# Editing a minibinder against a PorV/PorQ family protein

A loop glutamate stands out at this site, with a binder lysine and arginine both reaching for it in the starting model. It belongs to the target, a PorV/PorQ family protein from Bacteroidota, and the binder is a 66-residue helical design. All structures and binding effects here are computed, not measured.

Target sequence: MKQVFRPLLLFLVIFSTPLYAANDNFPFGGRQAGMGNSAVAVYDFWALSHNQAGLARQQYAAGGFYFENRYLTKEMGLGAAAFALPAASGVFGMSVTYFGYSQYHESKIGVAYARSFGDRLSAGVQLNYLYTFIGEGYGSAGNLAAELGMIYELIPGLQIGAHIFNPTRAKIAEFNDERIPAIFRMGFAYTFSERVLLSFETEKDLEREPVFRVGLEYGITENIYLRGGLGTNPTTNAFGFGMVLGNLRIDLATSFHHVLGYSPQASLIYEFK

Starting binder: DKYKKELEKVQEIKEDVKEIKKYVRKYGKKTKSSSEKYSIFTIMKRLFQIEPILDNLEEKLKKKIQ

Predicted starting complex, target first:
């Protein structure tokens, strides 16, 4: 009676509430991970997965790889590769991600373009193909979704950023009238003394509680960085370390969830200078 | 003690997840509504995400009890 009654009650609760989108957000970049993913107002190569306007200041063609193991659980691995190509009028980017294992995985292919408009304003767009596979006969879902982003420098060293994922609320082809949710992010980043960056970000999915993120980056030298971050929903702590070795940038991070434990992250970027 | 109580909770949640998967599978075979099919797809996604995490957490707790 207990075993049957309890699963039945949980089943009824699940069908009385809207729960989740078909595709999750999988941000990547070791720098950003070390800052608790507080990144909406930060210029960087990895802005490809945060706010595409942040790609607009990329000076050199670059390629990179990112790896994350969520909660030290082998099935919950995220791998990403990205490439950025500066051109005369702006910067192009491309990325691919894979998250999961044989019974469940999500992939994303993104193509981005970002551009500066004068000295203070940057904007970016990205088009994504999103794919989710679920085993045991539940099939797959494939979707297109766009991203738009802006970064504006209010005063020297202070940027504000805004980003929207899926502004058109794109339909999910396999489920007729169902749509991927729109997600809004905004925040700021401030650099003190050219060595310390403080960032703040809030994220709102219309169907979820808001997320707040705070990040800090300290340049010990021009080539060595320490990072920390905090986030809500879920409550997490993040720590990071970065190192620049000529054309190569290495970023290591970990996040901590009080129940689920540590999630290590690593990334590297090679710049074709 | 403390870890044994936590292990028992994790094991209970693992069993609940297995039972929910079973009932969602049965309900999914009967439904024809697009909205209900989408809900089932997203629920199954979360259940497949949660199971490996619970398995790993159980393993960690068993090691701490030893």
């Amino acid at each position: 009676m207990k075993q049957v009654f309890r699963p039945l009650l949980l089943f009824l609760v699940i069908f009385s509430t809207p729960l989740y989108a078909a595709n999750d957000n999988f941000p990547f970049g070791g720098r950003q991970a070390g800052m608790g993913n507080s990144a909406v107002a930060v210029y960087d190569f990895w802005a490809l997965s945060h706010n595409q306007a942040g790609l607009a200041r990329q000076q050199y063609a670059a390629g990179g790889f990112y790896f994350e193991n969520r909660y030290l659980t082998k099935e919950m691995g995220l791998g990403a590769a990205a490439f950025a190509l500066p051109a005369a009028s702006g910067v192009f980017g491309m990325s691919v991600t894979y998250f999961g294992y044989s019974q469940y995985h999500e992939s994303k292919i993104g193509v981005a373009y970002a551009r500066s408009f004068g000295d203070r304003l940057s904007a970016g767009v990205q088009l994504n193909y999103l794919y989710t596979f679920i085993g045991e006969g539940y099939g797959s879902a494939g979707n297109l979704a766009a991203e738009l982003g802006m970064i504006y420098e209010l005063i020297p060293g202070l940027q504000i950023g805004a980003h929207i994922f899926n502004p058109t609320r794109a339909k999910i082809a396999e489920f007729n009238d169902e749509r991927i949710p729109a997600i809004f992010r905004m925040g700021f980043a401030y650099t003190f003394s050219e060595r310390v960056l403080l960032s703040f970000e809030t994220e709102k999915d219309l169907e979820r509680e808001p997320v707040f993120r705070v990040g800090l980056e300290y340049g010990i030298t021009e080539n060595i960085y320490l990072r920390g971050g905090l986030g809500t929903n879920p409550t997490t702590n993040a720590f990071g370390f970065g190192m620049v070795l000529g054309n190569l940038r290495i970023d290591l991070a970990t996040s901590f969830h009080h129940v689920l434990g540590y999630s290590p992250q690593a990334s590297l970027i090679y710049e074709f200078k | 003690d403390k870890y044994k109580k936590e292990l028992e909770k994790v094991q209970e949640i693992k069993e609940d997840v297995k039972e929910i998967k079973k009932y969602v599978r049965k309900y999914g075979k009967k439904t024809k509504s697009s909205s209900e099919k989408y809900s089932i797809f997203t629920i199954m996604k979360r259940l497949f995400q949660i199971e490996p995490i619970l398995d790993n957490l159980e393993e960690k707790l068993k090691k701490k009890i030893q």

Each trial edits the baseline, meaning the best design so far.

## Trial 1: S35->D

If I had to sum up the prediction for S35->D in a word, it'd be worse. S35, on binder helix 2, hydrogen-bonds to target E178, while aspartate finds no lasting partner. Losing that bond and bringing an acid near a glutamate probably both hurt. The baseline stays.

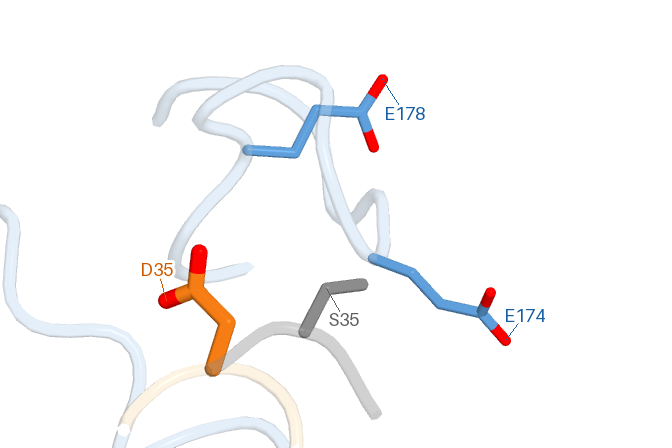
S35->D near target E174 and E178, with the old side chain gray, the new one orange and target residues blue. Throughout, dashed lines are the polar contacts of just the one model drawn; the text follows the consensus of the predictions, so the two can differ.

## Trial 2: E15->L and F48->T

Following E15->L and F48->T, the binder is predicted to bind far more weakly. E15 on helix 1 has no consistent target contact, but F48 on helix 2 lies against target Q103, Y104, I134 and E136. The variant can't be docked with confidence. I suspect the missing ring, though the edits aren't separated. Neither is kept.

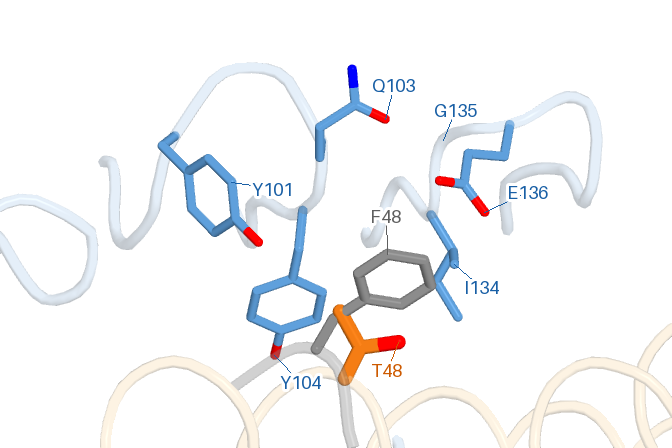
F48->T with target Y101, Q103, Y104, I134 and E136.

## Trial 3: Y38->I

Introducing Y38->I lowers predicted affinity. On helix 2, Y38 hydrogen-bonds to the backbone of target A22 and rests against A22, I172, F175 and E178. Isoleucine keeps only F175, which binder K37 and F41 stop touching. The shorter side chain apparently can't span this patch, so tyrosine stays.

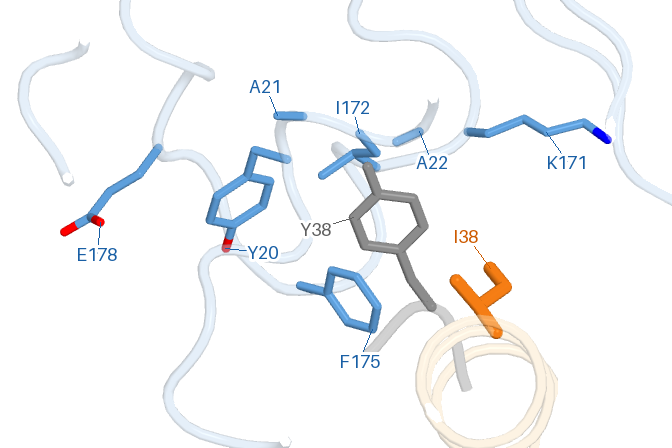
Y38->I with target A22, I172, F175 and E178.

## Trial 4: K21->R, S35->K and K37->Y

For K21->R, S35->K and K37->Y, the computed verdict is worsened binding. R21 on helix 1 preserves the salt bridge to target E136. K35 trades the E178 hydrogen bond for contact with target N176, and Y37 leaves target F175 for Y138. As in trial 1, replacing serine sacrifices its bond, but the blame could be shared. All three are dropped.

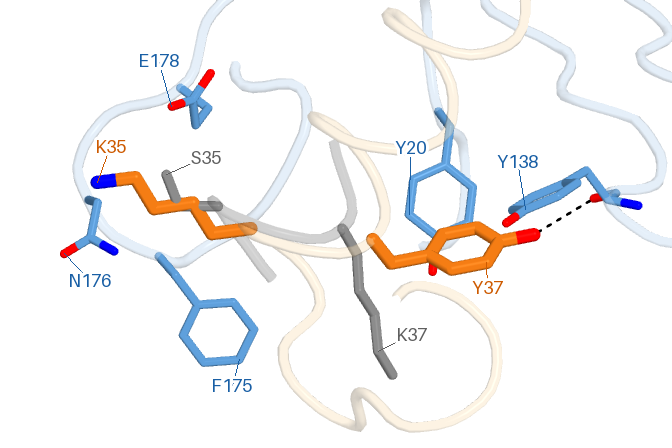
S35->K and K37->Y with target Y138, F175, N176 and E178.

## Trial 5: D16->N and F41->W

With D16->N and F41->W, predicted binding moves neither up nor down to speak of. Neutralizing D16 on helix 1 removes its salt bridge to target R6. On helix 2, W41 retains target T132, I134, A141 and F175, gives up A22 and S140, and reaches Y138. Either both edits are tolerated or they offset each other. The baseline stands.

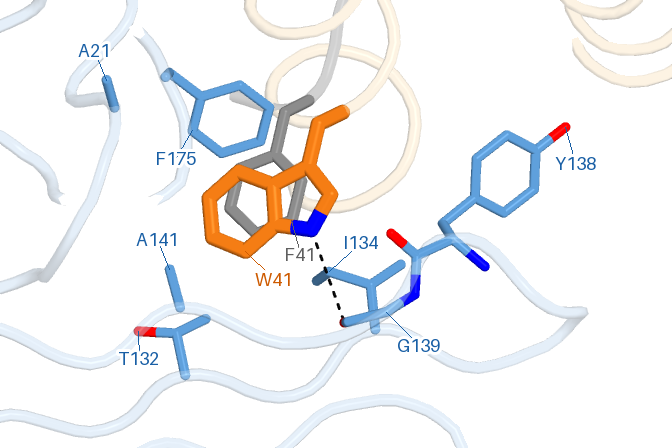
F41->W with target T132, I134, Y138, A141 and F175.

## Trial 6: K45->N and F48->W

I'd call K45->N with F48->W a heavy loser for predicted binding. K45, midway along helix 2, forms salt bridges with target D24 and E106 and hydrogen-bonds to the A21 and A22 backbone. Asparagine lacks its charge and reach, and tryptophan may crowd F48's space. No reliable pose emerges to settle which matters, and both are discarded.

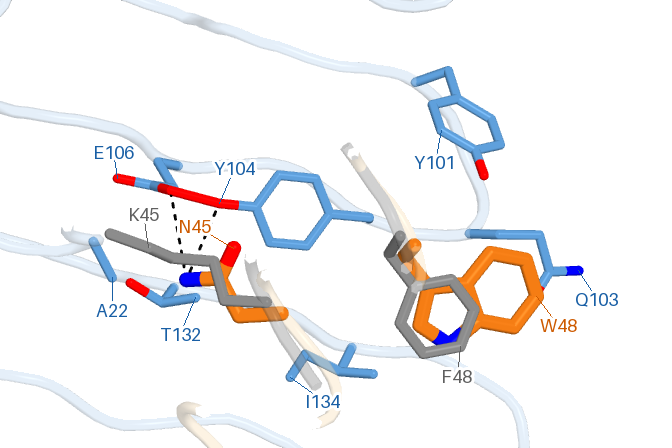
K45->N and F48->W with target A22, Y104, E106 and I134.

## Trial 7: K60->R

In a word, the prediction for K60->R is better. Late in helix 2, K60 only grazes target Y71 and L260, whereas arginine hydrogen-bonds to the L260 backbone. Its long, donor-rich side chain likely suits this loop. Binder N56 also switches its backbone partner from target Y71 to L72. R60 joins the baseline.

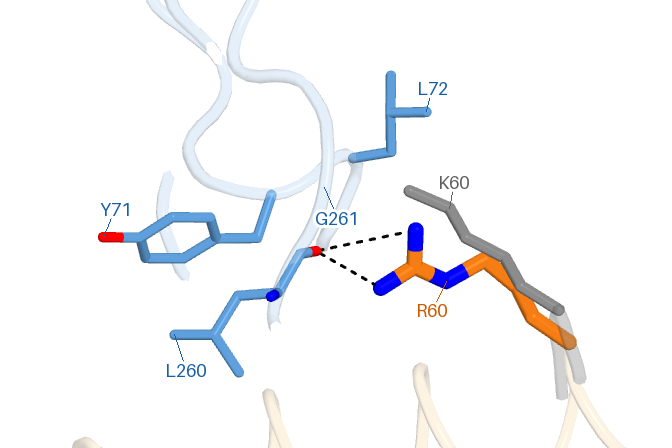
K60->R with target Y71, L72, L260 and G261.

## Trial 8: T42->Q, F48->Y and N56->T

After T42->Q, F48->Y and N56->T, all on helix 2, the binder is expected to bind more strongly. Y48 preserves phenylalanine's contacts and adds a hydrogen bond to target E136. T56 bonds to target T73 in place of N56's bond to L72, while position 42 goes from faint contact to nothing steady. The tyrosine hydroxyl is a plausible contributor, but isn't tested alone. All three carry forward.

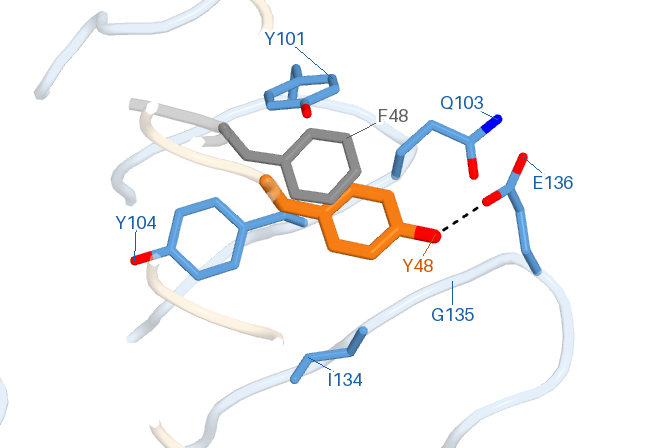
F48->Y with target Y101, Q103, Y104, I134 and E136.

## Trial 9: S35->D, F41->M and L57->R

Introducing S35->D, F41->M and L57->R sharply lowers predicted affinity. S35 now barely reaches target E178, but D35 puts a like charge beside it. M41 loses target Y138, S140 and A141. Further along helix 2, R57 exchanges leucine's packing on target L260 for a hydrogen bond to the V259 backbone. S35->D was already unfavorable alone, though it needn't explain the whole drop. None is kept.

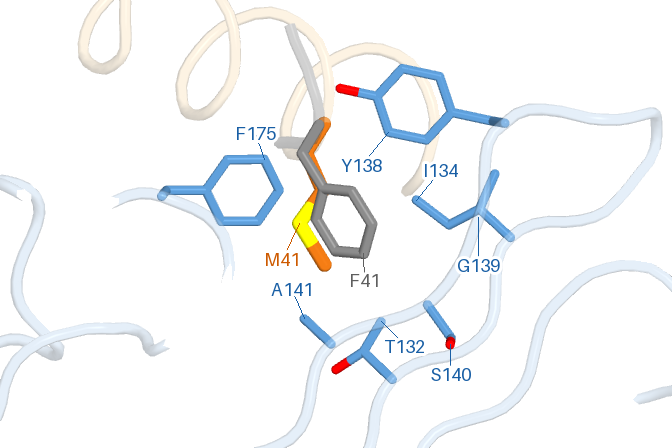
F41->M with target T132, I134, Y138, S140, A141 and F175.

## Trial 10: R46->V and I53->L

The computed verdict on R46->V and I53->L is roughly steady binding. Both are on helix 2. R46 leans on target F15 and P18, while valine just brushes S16 and L19. L53 keeps target Y71 and M76 and adds L19, so a similar hydrophobe seems to fit there. The baseline is unchanged.

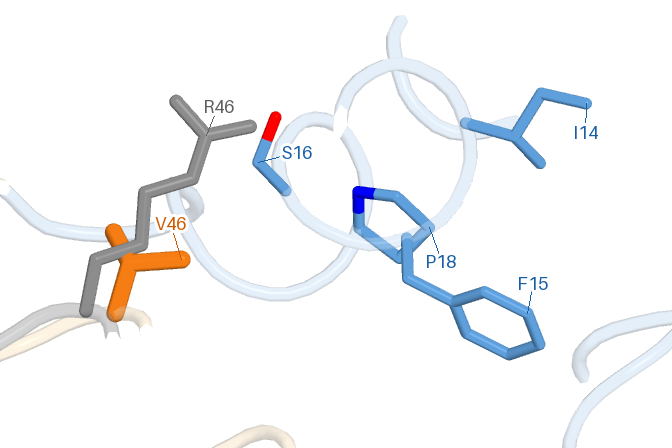
R46->V with target I14, F15, S16 and P18.

## Trial 11: M44->K and I53->A

M44->K and I53->A send predicted binding steeply downward. K44 on helix 2 still touches target I134 and Y138 and gains a salt bridge to E136, but binder K21 loses its own. A53 largely gives up isoleucine's packing on target Y71 and M76, and the binder shifts position. The new bridge may merely replace the old while hydrophobic contact is lost. Both edits go.

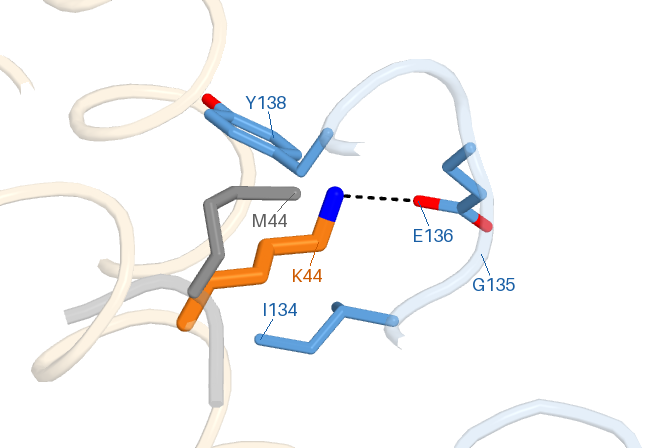
M44->K with target I134, G135, E136 and Y138.

## Trial 12: V24->T

I'd call V24->T about neutral for predicted binding. In the current model, neither valine nor the similarly shaped threonine holds a target contact from this helix 1 position, which probably explains the indifference. Valine stays.

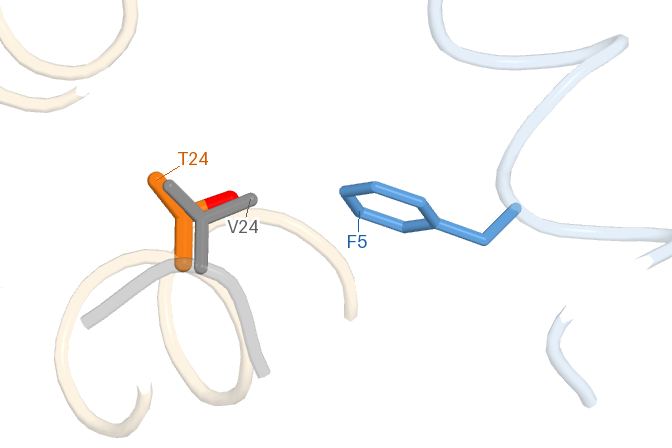
V24->T near target F5.

## Trial 13: R25->M and F41->M

My one-word summary of the prediction for R25->M and F41->M is better. M25 on helix 1 gives up the salt bridge to target E136 but stays against Y138. M41 keeps target T132, I134, Y138, S140 and A141, releasing only F175. Binder K29 and K37 gain hydrogen bonds at target E136 and Y138 respectively, suggesting a closer fit around that loop. F41->M was also part of trial 9's loss, so its value may depend on its company. Both edits enter the baseline.

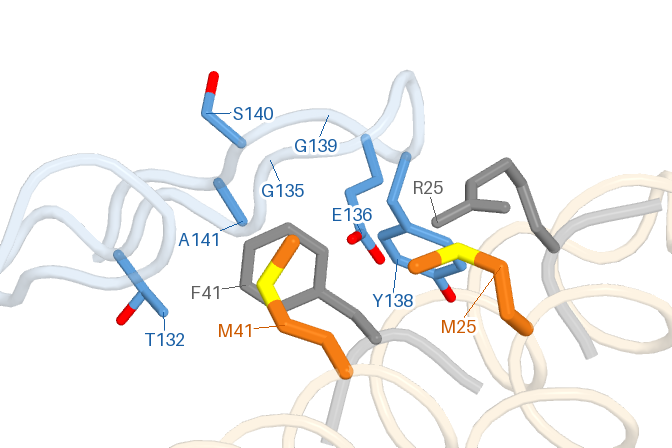
R25->M and F41->M with target T132, E136, Y138, S140 and A141.

## Trial 14: I13->M, I40->M and Y48->E

Following I13->M, I40->M and Y48->E, modelled binding is much weaker. Position 13 on helix 1 has no steady contact either way, and M40 on helix 2 loosens isoleucine's hold on target Y138. E48 adds a hydrogen bond to target Y101 but loses the one to E136, along with packing on Y101, Q103 and I134. An acid seems a poor substitute for a ring here, though it isn't isolated. The baseline holds.

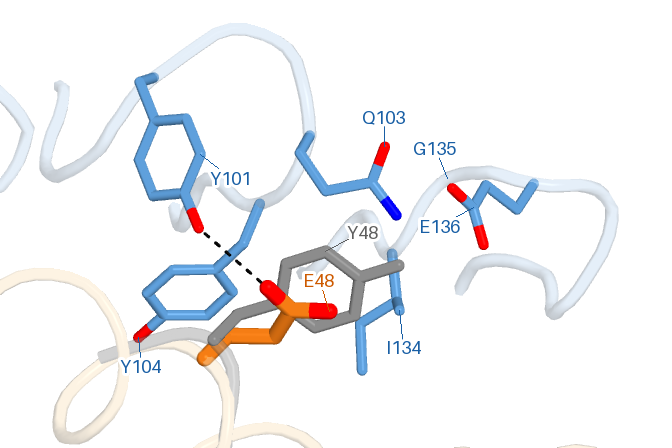
Y48->E with target Y101, Q103, Y104, I134 and E136.

## Trial 15: G28->L and Y48->F

Introducing G28->L and Y48->F greatly lowers predicted affinity. F48 retains most of the ring contacts but can't hydrogen-bond to target E136. On helix 1, L28 presses on target Y138, which glycine only skimmed, and binder K29 loses its hold on target E136 and G137. The missing hydroxyl, the added bulk or both could be responsible. Neither edit is kept.

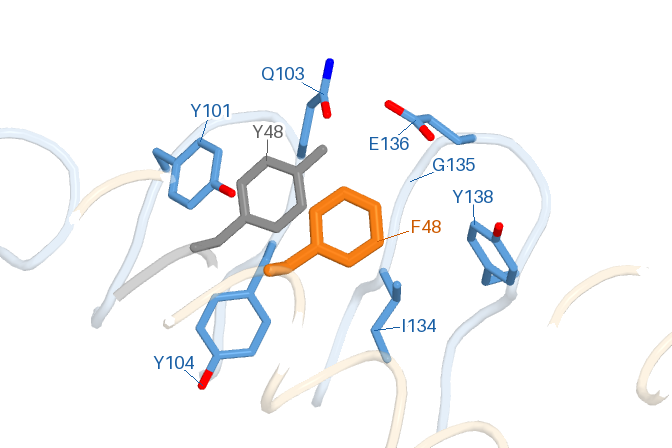
G28->L's companion edit, Y48->F, with target Y101, Y104, I134, E136 and Y138.

## The resulting design

The best design comes from trial 13 and carries R25->M, F41->M, T42->Q, F48->Y, N56->T and K60->R. It is predicted to bind far better than the start, with a confidently modelled interface.

Final binder: DKYKKELEKVQEIKEDVKEIKKYVMKYGKKTKSSSEKYSIMQIMKRLYQIEPILDTLEERLKKKIQ

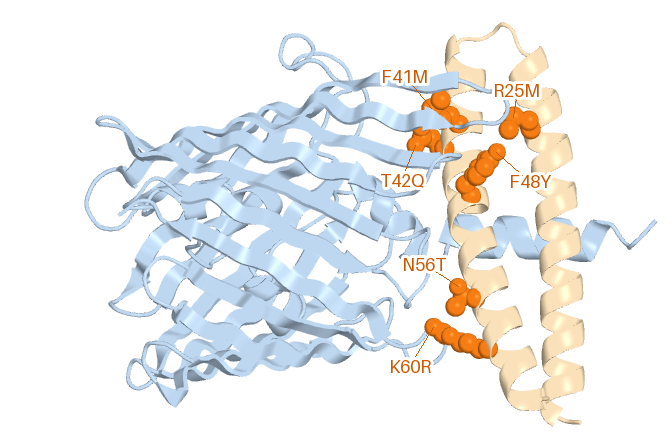
The final complex, with the target pale blue, the binder pale orange and the changed side chains as orange spheres.

## What this target wants

The predictions favor a helix 2 centered on tyrosine at binder position 48, its ring against target Y101, Q103, Y104 and I134 and its hydroxyl toward E136. They favor hydrophobic side chains at 41 and 44 against target I134, at 25 and 40 against Y138, and isoleucine or leucine at 53 against Y71 and M76.

Around that core, the best model uses binder K45 for target E106, K21 and K29 for E136, and T56 for T73. Arginine at 60, bonding to the target's loop backbone, is the only gain traced to a single edit.

The single edits argue against aspartate at binder position 35 and isoleucine in place of Y38. With less certainty, since they come from combined edits, the predictions also disfavor replacing Y48, removing the charge at 45, trimming 53 to alanine and adding bulk at 28.